An isoleucine on a strand of the target offers a binder two things at once: a hydrophobic side chain to lean on and a backbone free to hydrogen-bond. The target is a TusA family sulfurtransferase from Pseudoalteromonas, and the binder is a nanobody. All structures and outcomes here are computed, and none is measured.

Target sequence: MTELCSGPEPKSVHDLRGLTCPALFVQFKWRLKHHNYTLGRLKLLLNQAQDLTDITHYLDGVAVKYRIIELENGEMYLEIADV

Starting nanobody: EVQLVESGGGLVQAGGSLRLFCAASGFMFYNFLIAWLRQAPGKRREWVADIWPWGRTNYADSVKDRFTISRDNAKNTVSLQMNSLKPEDTAIYFCARPRWFDQNIDPRNVDIYAYWGQGTQVTVSS

A model of the two together, with the target as the first chain:
Amino acid sequence: MTELCSGPEPKSVHDLRGLTCPALFVQFKWRLKHHNYTLGRLKLLLNQAQDLTDITHYLDGVAVKYRIIELENGEMYLEIADV
Amino acid sequence: EVQLVESGGGLVQAGGSLRLFCAASGFMFYNFLIAWLRQAPGKRREWVADIWPWGRTNYADSVKDRFTISRDNAKNTVSLQMNSLKPEDTAIYFCARPRWFDQNIDPRNVDIYAYWGQGTQVTVSS
Repeated sequence: MTELCSGPEPKSVHDLRGLTCPALFVQFKWRLKHHNYTLGRLKLLLNQAQDLTDITHYLDGVAVKYRIIELENGEMYLEIADV
Repeated sequence: EVQLVESGGGLVQAGGSLRLFCAASGFMFYNFLIAWLRQAPGKRREWVADIWPWGRTNYADSVKDRFTISRDNAKNTVSLQMNSLKPEDTAIYFCARPRWFDQNIDPRNVDIYAYWGQGTQVTVSS
């Protein structure tokens, strides 16, 4: 070990790229439940090729506000605000 | 790279039918709100129909019960079945996708769409 992590990492952003169901949905649910919304919106980093239909269907069914935002290079955020 | 390509347009007699297709590349269309819009000669582009990630669909009143939007996940395509066509349906038809959306986005607002196909001409003769 050369050194400890040297700087703050945003606790609101989590990289879920490369995951598929069921692991993707499990990680999504865990992050949804445990995110500290006083830090701001939960942001999940994903690829546009990942299948998010179970996630967006769940969020719509529980009336949680979410936003899908395209980023460069085929990436996207799923942003969630607990209101 | 995100691309949308429309096809299936043509000339048809009033009362006839056409099926339009939108092929998507660079993304999985079922993760995004996808819409069909149209632009008649001398008019602004107007929303026609949309489909949401879980399959919910909405239609403009002028096409309701005549048009059906659907998707084919295996081919990554969205289609618009147009029945009982009228001369006022004559337009260039576009498929489009926003850069972002949430549950409150208004699909009727043309300004939300960031990616557009080239359009396909539909002409309905009387």

Numbering runs sequentially along each chain and follows no antibody scheme. The isoleucine is the target's I68, and the nanobody's CDR3 lies along its strand. CDR1 meets the target's loop from Q48 to L52, while CDR2 faces the helix bearing D60. Each mutant is compared with the parent, the best design so far.

## Mutant 1: F32R+P53Q

F32R+P53Q weakens the modelled interaction. In the parent, the binder's F32 rests against target Q48, I68 and M76, while P53 only grazes target T53 and T56. The mutant cannot be placed reliably. A charge beside hydrophobic residues is a plausible cause, but losing proline's rigidity could also matter.

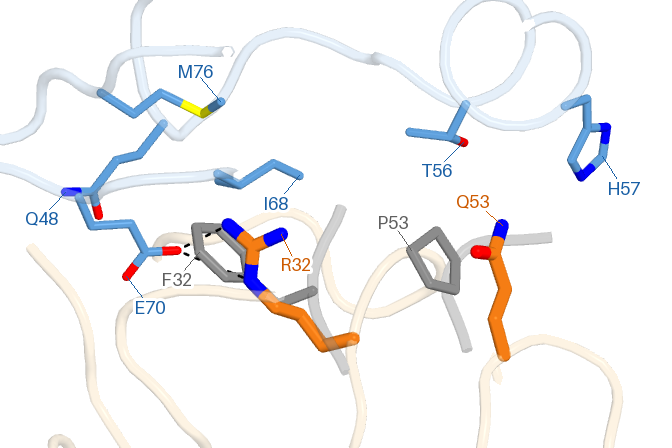
F32R+P53Q near target Q48, T56, I68 and M76, with old side chains gray, new ones orange and target residues blue. Here and below, any dashes link polar atoms that lie close in one sampled model; the discussion ignores those that don't recur across predictions.

## Mutant 2: N31L

With N31L, computed binding goes down. The binder's N31 hydrogen-bonds to the target backbone at Q48, Q50 and L52. A leucine side chain cannot make those bonds, which may be why, in this parent, the mutation leaves no dependable pose.

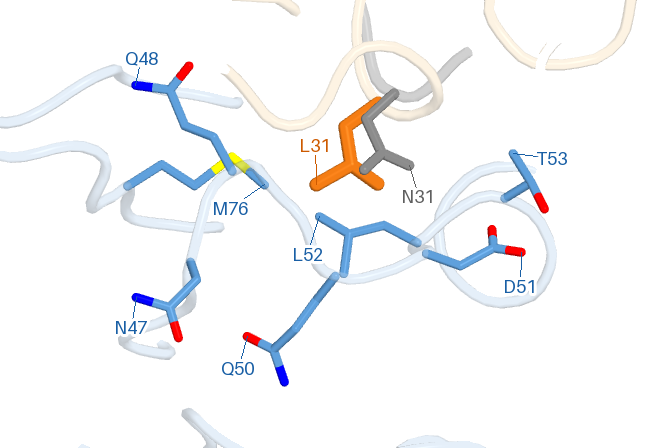
N31L overlaid on the parent's pose, beside target Q48, Q50 and L52.

## Mutant 3: W100D

W100D comes out behind in the prediction. The binder's W100 lies across target R67 and I69, whereas the mutant's placement is uncertain. Aspartate could in principle pair with the arginine, but it is probably too small and polar to cover this surface.

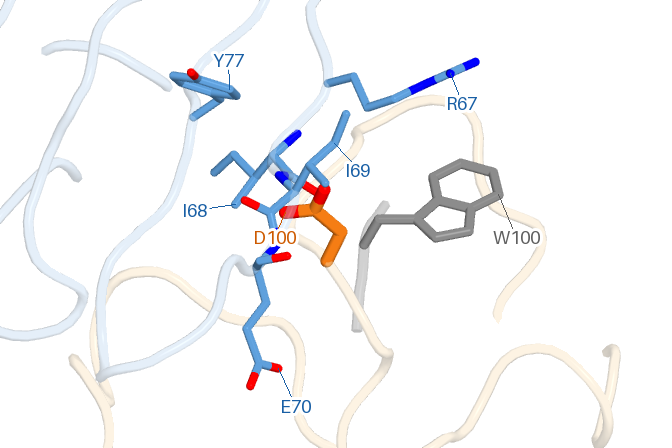
W100D overlaid on the parent's pose, near target R67 and I69.

## Mutant 4: F32M+R99F

F32M+R99F gives a predicted loss. It replaces the binder's ring beside target I68 and M76 with a flexible chain, and removes an arginine that lies against target E70 and pairs with its backbone. No clear pose emerges. Either looser packing or the missing positive charge could be responsible.

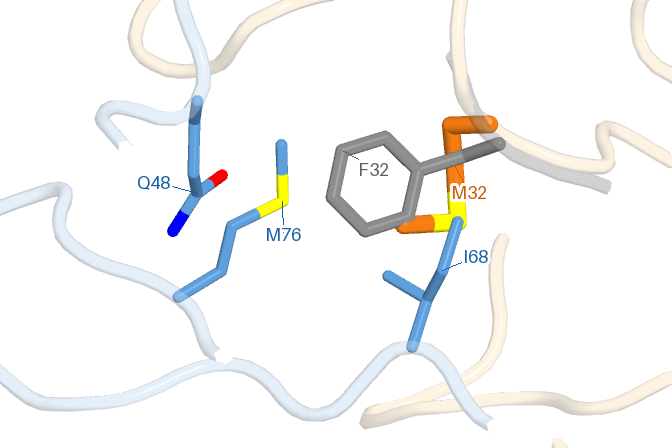
F32M overlaid on the parent's pose, among target Q48, I68 and M76.

## Mutant 5: F101I

Predicted affinity falls with F101I. The binder's F101 both presses against target I68 and shares a backbone hydrogen bond with it. Isoleucine could keep that bond, so the lost ring is the likelier cause, though the modelled complex is too uncertain to confirm it.

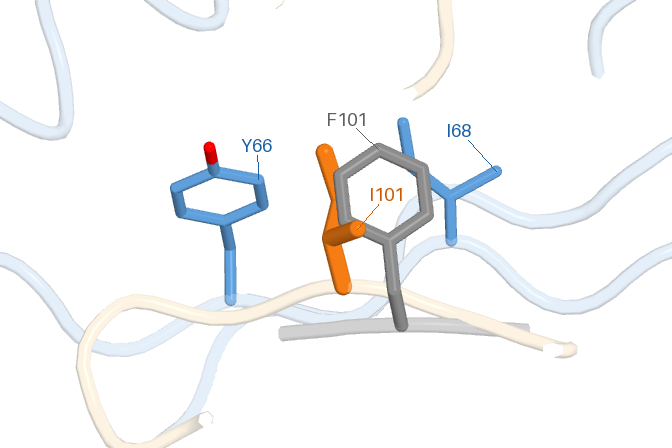
F101I beside target Y66 and I68.

## Mutant 6: F32L

The modelled interaction gets weaker with F32L. The mutant has no reliable pose to set against the parent's contacts with target Q48, I68 and M76. Since leucine is also hydrophobic, this single mutation suggests that phenylalanine's size or flatness matters.

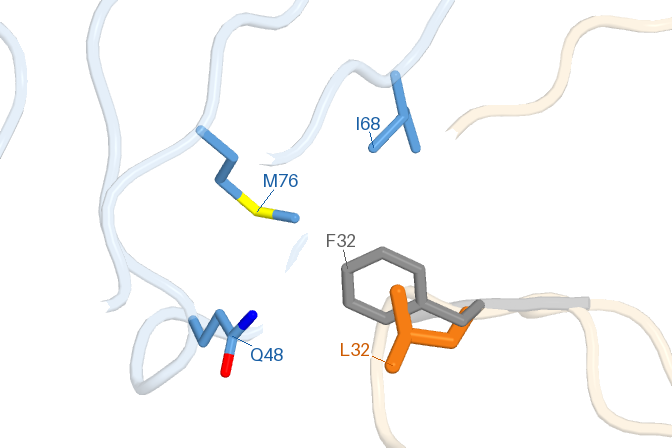
F32L among target Q48, I68 and M76.

## Mutant 7: R97P+R99V

R97P+R99V lowers computed binding, so the starting design remains the parent. The binder's R97 forms a salt bridge with target E70 and a hydrogen bond to Q48, and its R99 also touches E70. The mutant's position is unresolved. It loses two positive charges near an acid, and proline may also distort the base of CDR3.

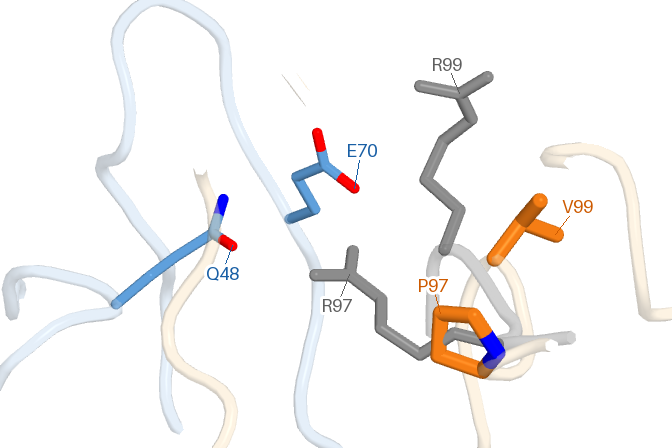
R97P+R99V overlaid on the parent's pose, near target Q48 and E70.

## Mutant 8: W54N

W54N brings a predicted gain and is carried forward. The binder's W54 lies against target H57 and D60; asparagine keeps the H57 contact and hydrogen-bonds to D60. A small polar group appears to suit this polar helix face. Elsewhere, binder P53 settles against target T56, and binder R97 loses its bond to Q48.

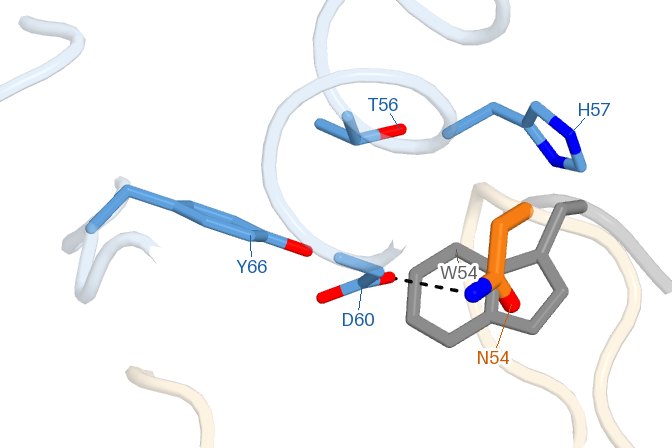
W54N facing target T56, H57 and D60.

## Mutant 9: N31L+Q103T

With N31L+Q103T, predicted affinity rises sharply, and this mutant becomes the parent. The binder's L31 gives up asparagine's hydrogen bonds and nestles against target L52 and I68. Its T103 drops glutamine's bonds to target D60 and V64, stays against K65 and Y66, and adds a backbone-to-backbone bond with Y66.

The pose shifts too: binder M28 reaches target M76, Y30 bonds to the backbone of target L52, and F32 trades target M76 for E70. N31L alone is a predicted loss in the starting design, so leucine's value seems to depend on context, perhaps this new pose. Q103T is never tested alone, and neither mutation can take sole credit.

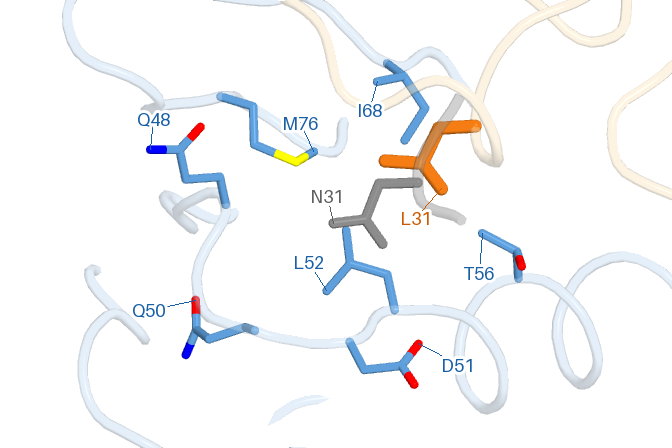
N31L among target Q48, L52, I68 and M76.

## Mutant 10: F101L

F101L comes out far behind in the prediction. Leucine keeps the contacts with target Y66 and I68, including the backbone bond, but the binder's F32 loses touch with I68. The ring at 101 may help organize the neighboring packing, although the contacts only partly explain so large an effect.

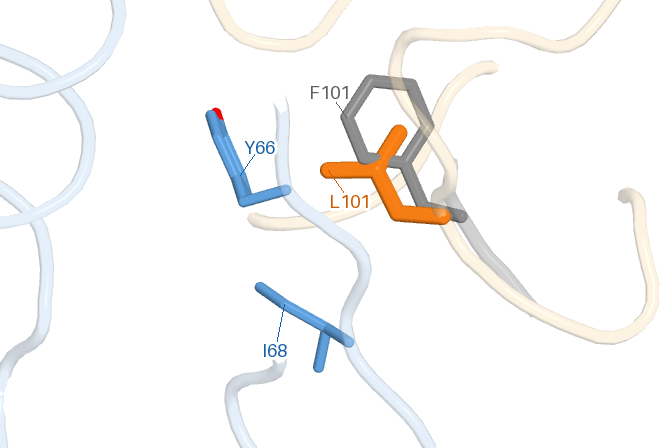
F101L next to target Y66 and I68.

## Mutant 11: L31V

Computed binding drops steeply with L31V. The binder's leucine touches both target L52 and I68, while valine reaches only I68. Being one carbon shorter, it apparently cannot bridge the target's loop and strand.

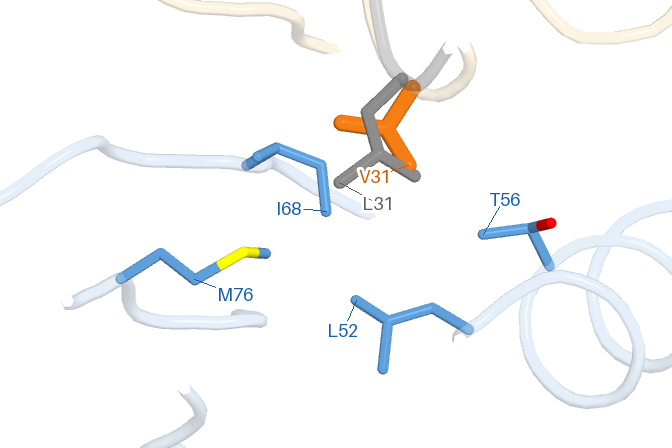
L31V near target L52, I68 and M76.

## Mutant 12: L31W

L31W causes a large predicted loss. The parent's leucine fits against target L52 and I68, but with tryptophan no trustworthy arrangement appears. The double ring is probably too bulky, which together with the valine result suggests a narrow size preference.

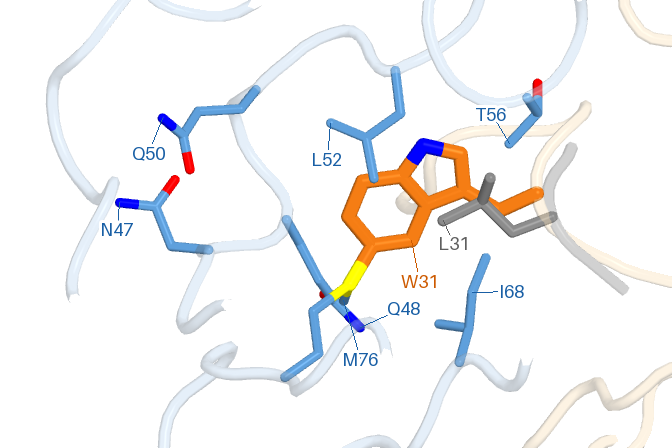
L31W amid target Q48, L52, I68 and M76.

## Mutant 13: D102N

D102N makes the modelled interaction much weaker. The binder's D102 sits against target R67, with which it forms a salt bridge in the starting design. The mutant cannot be positioned with confidence. Asparagine has nearly the same shape, so the lost negative charge is the likely cause.

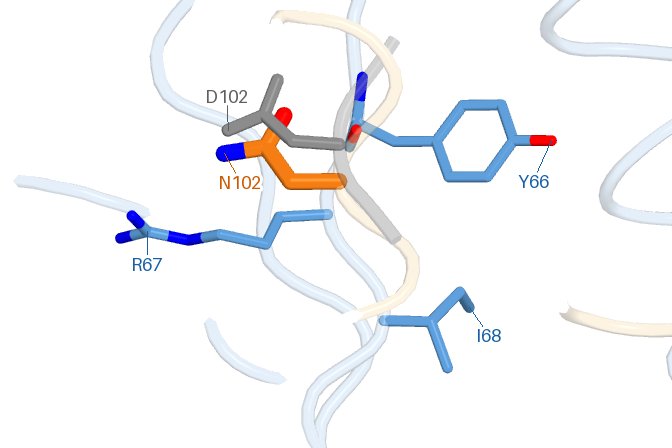
D102N overlaid on the parent's pose, beside target Y66, R67 and I68.

## Mutant 14: T103P

Predicted affinity falls a long way with T103P. The binder's T103 touches target K65 and holds the Y66 backbone through both its own backbone and its side chain. Proline has neither an amide hydrogen nor a hydroxyl, which may explain the lack of a settled pose.

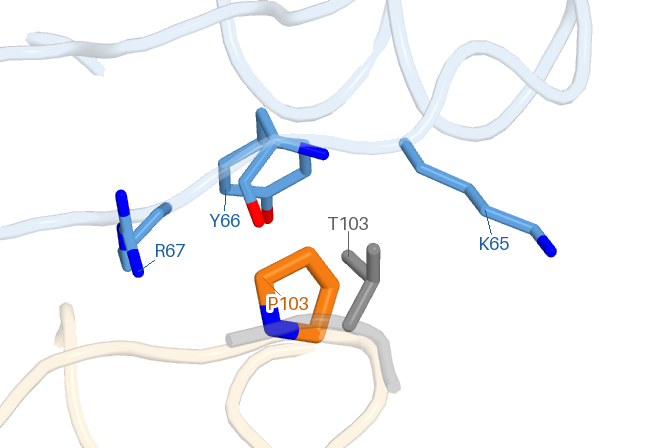
T103P overlaid on the parent's pose, near target K65, Y66 and R67.

## Mutant 15: W100Y

W100Y comes out ahead in the prediction and is kept in the parent. The binder's tyrosine covers target R67 and I69 just as tryptophan does, so the contacts do not explain the gain. A smaller aromatic ring may simply fit this strand more comfortably.

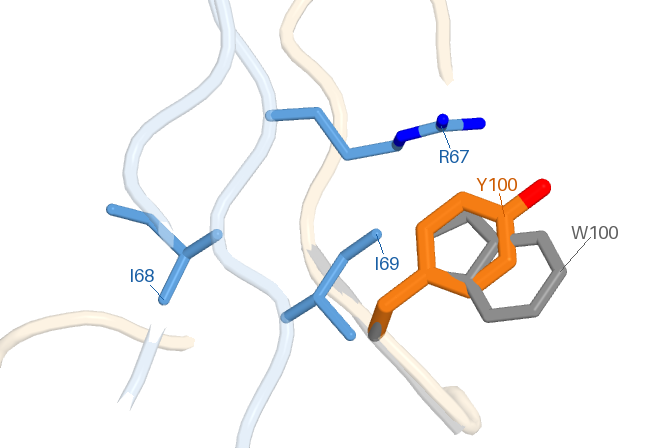
W100Y alongside target R67, I68 and I69.

## Mutant 16: F32R+N54T

F32R+N54T sends computed binding far down. The binder's F32 lies against target I68 and E70, while N54 now only brushes target D60. The mutant yields no convincing complex. Arginine at the closer contact is the stronger suspect, despite the nearby acid, but the two mutations are not separated.

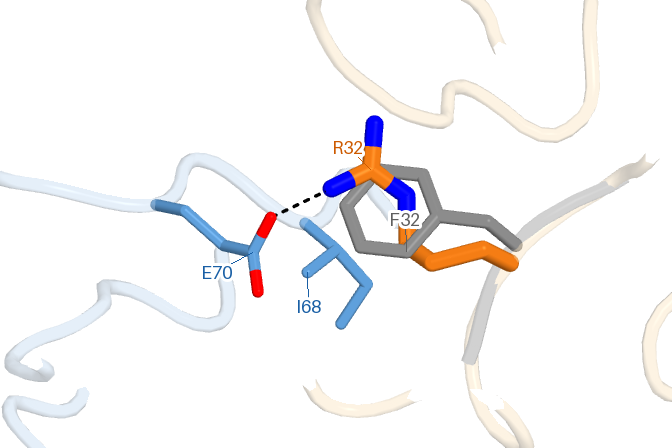
F32R beside target I68 and E70.

## The resulting design

The best design is mutant 15, which carries N31L+W54N+W100Y+Q103T. Its predicted binding is far stronger than that of the starting nanobody, and its interface is modelled with confidence.

Final sequence: EVQLVESGGGLVQAGGSLRLFCAASGFMFYLFLIAWLRQAPGKRREWVADIWPNGRTNYADSVKDRFTISRDNAKNTVSLQMNSLKPEDTAIYFCARPRYFDTNIDPRNVDIYAYWGQGTQVTVSS

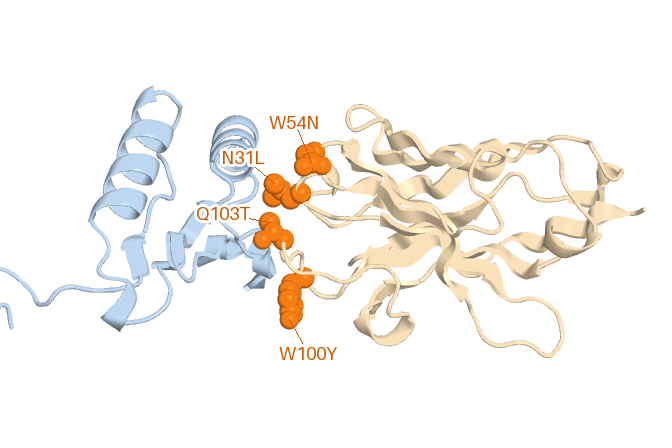
The whole final complex, with the target pale blue, the binder pale orange and the side chains that differ from the start as orange spheres.

## What the target wants

The predictions favor a binder that follows the target from K65 to E70 and surrounds I68 with hydrophobic side chains. In the final pose, that means leucine at binder position 31, reaching target L52, I68 and M76, and phenylalanines at 32 and 101. Binder F101 and T103 secure CDR3 through backbone bonds to target I68 and Y66, with threonine's hydroxyl adding another.

Around this core, they favor an aromatic residue at binder position 100, tyrosine over tryptophan, and an acid at 102 beside target R67. Binder R97 retains its salt bridge to target E70, though it is never mutated alone. At the peripheral position 54, asparagine is preferred to tryptophan.

The predictions disfavor aliphatic replacements for either phenylalanine, valine or tryptophan at 31, aspartate at 100, a neutral amide at 102 and proline at 103. Both mutants with arginine at 32 also fall behind. Leucine at 31 is favored only alongside other changes, so a mutation that loses in one parent can be worth retesting in another.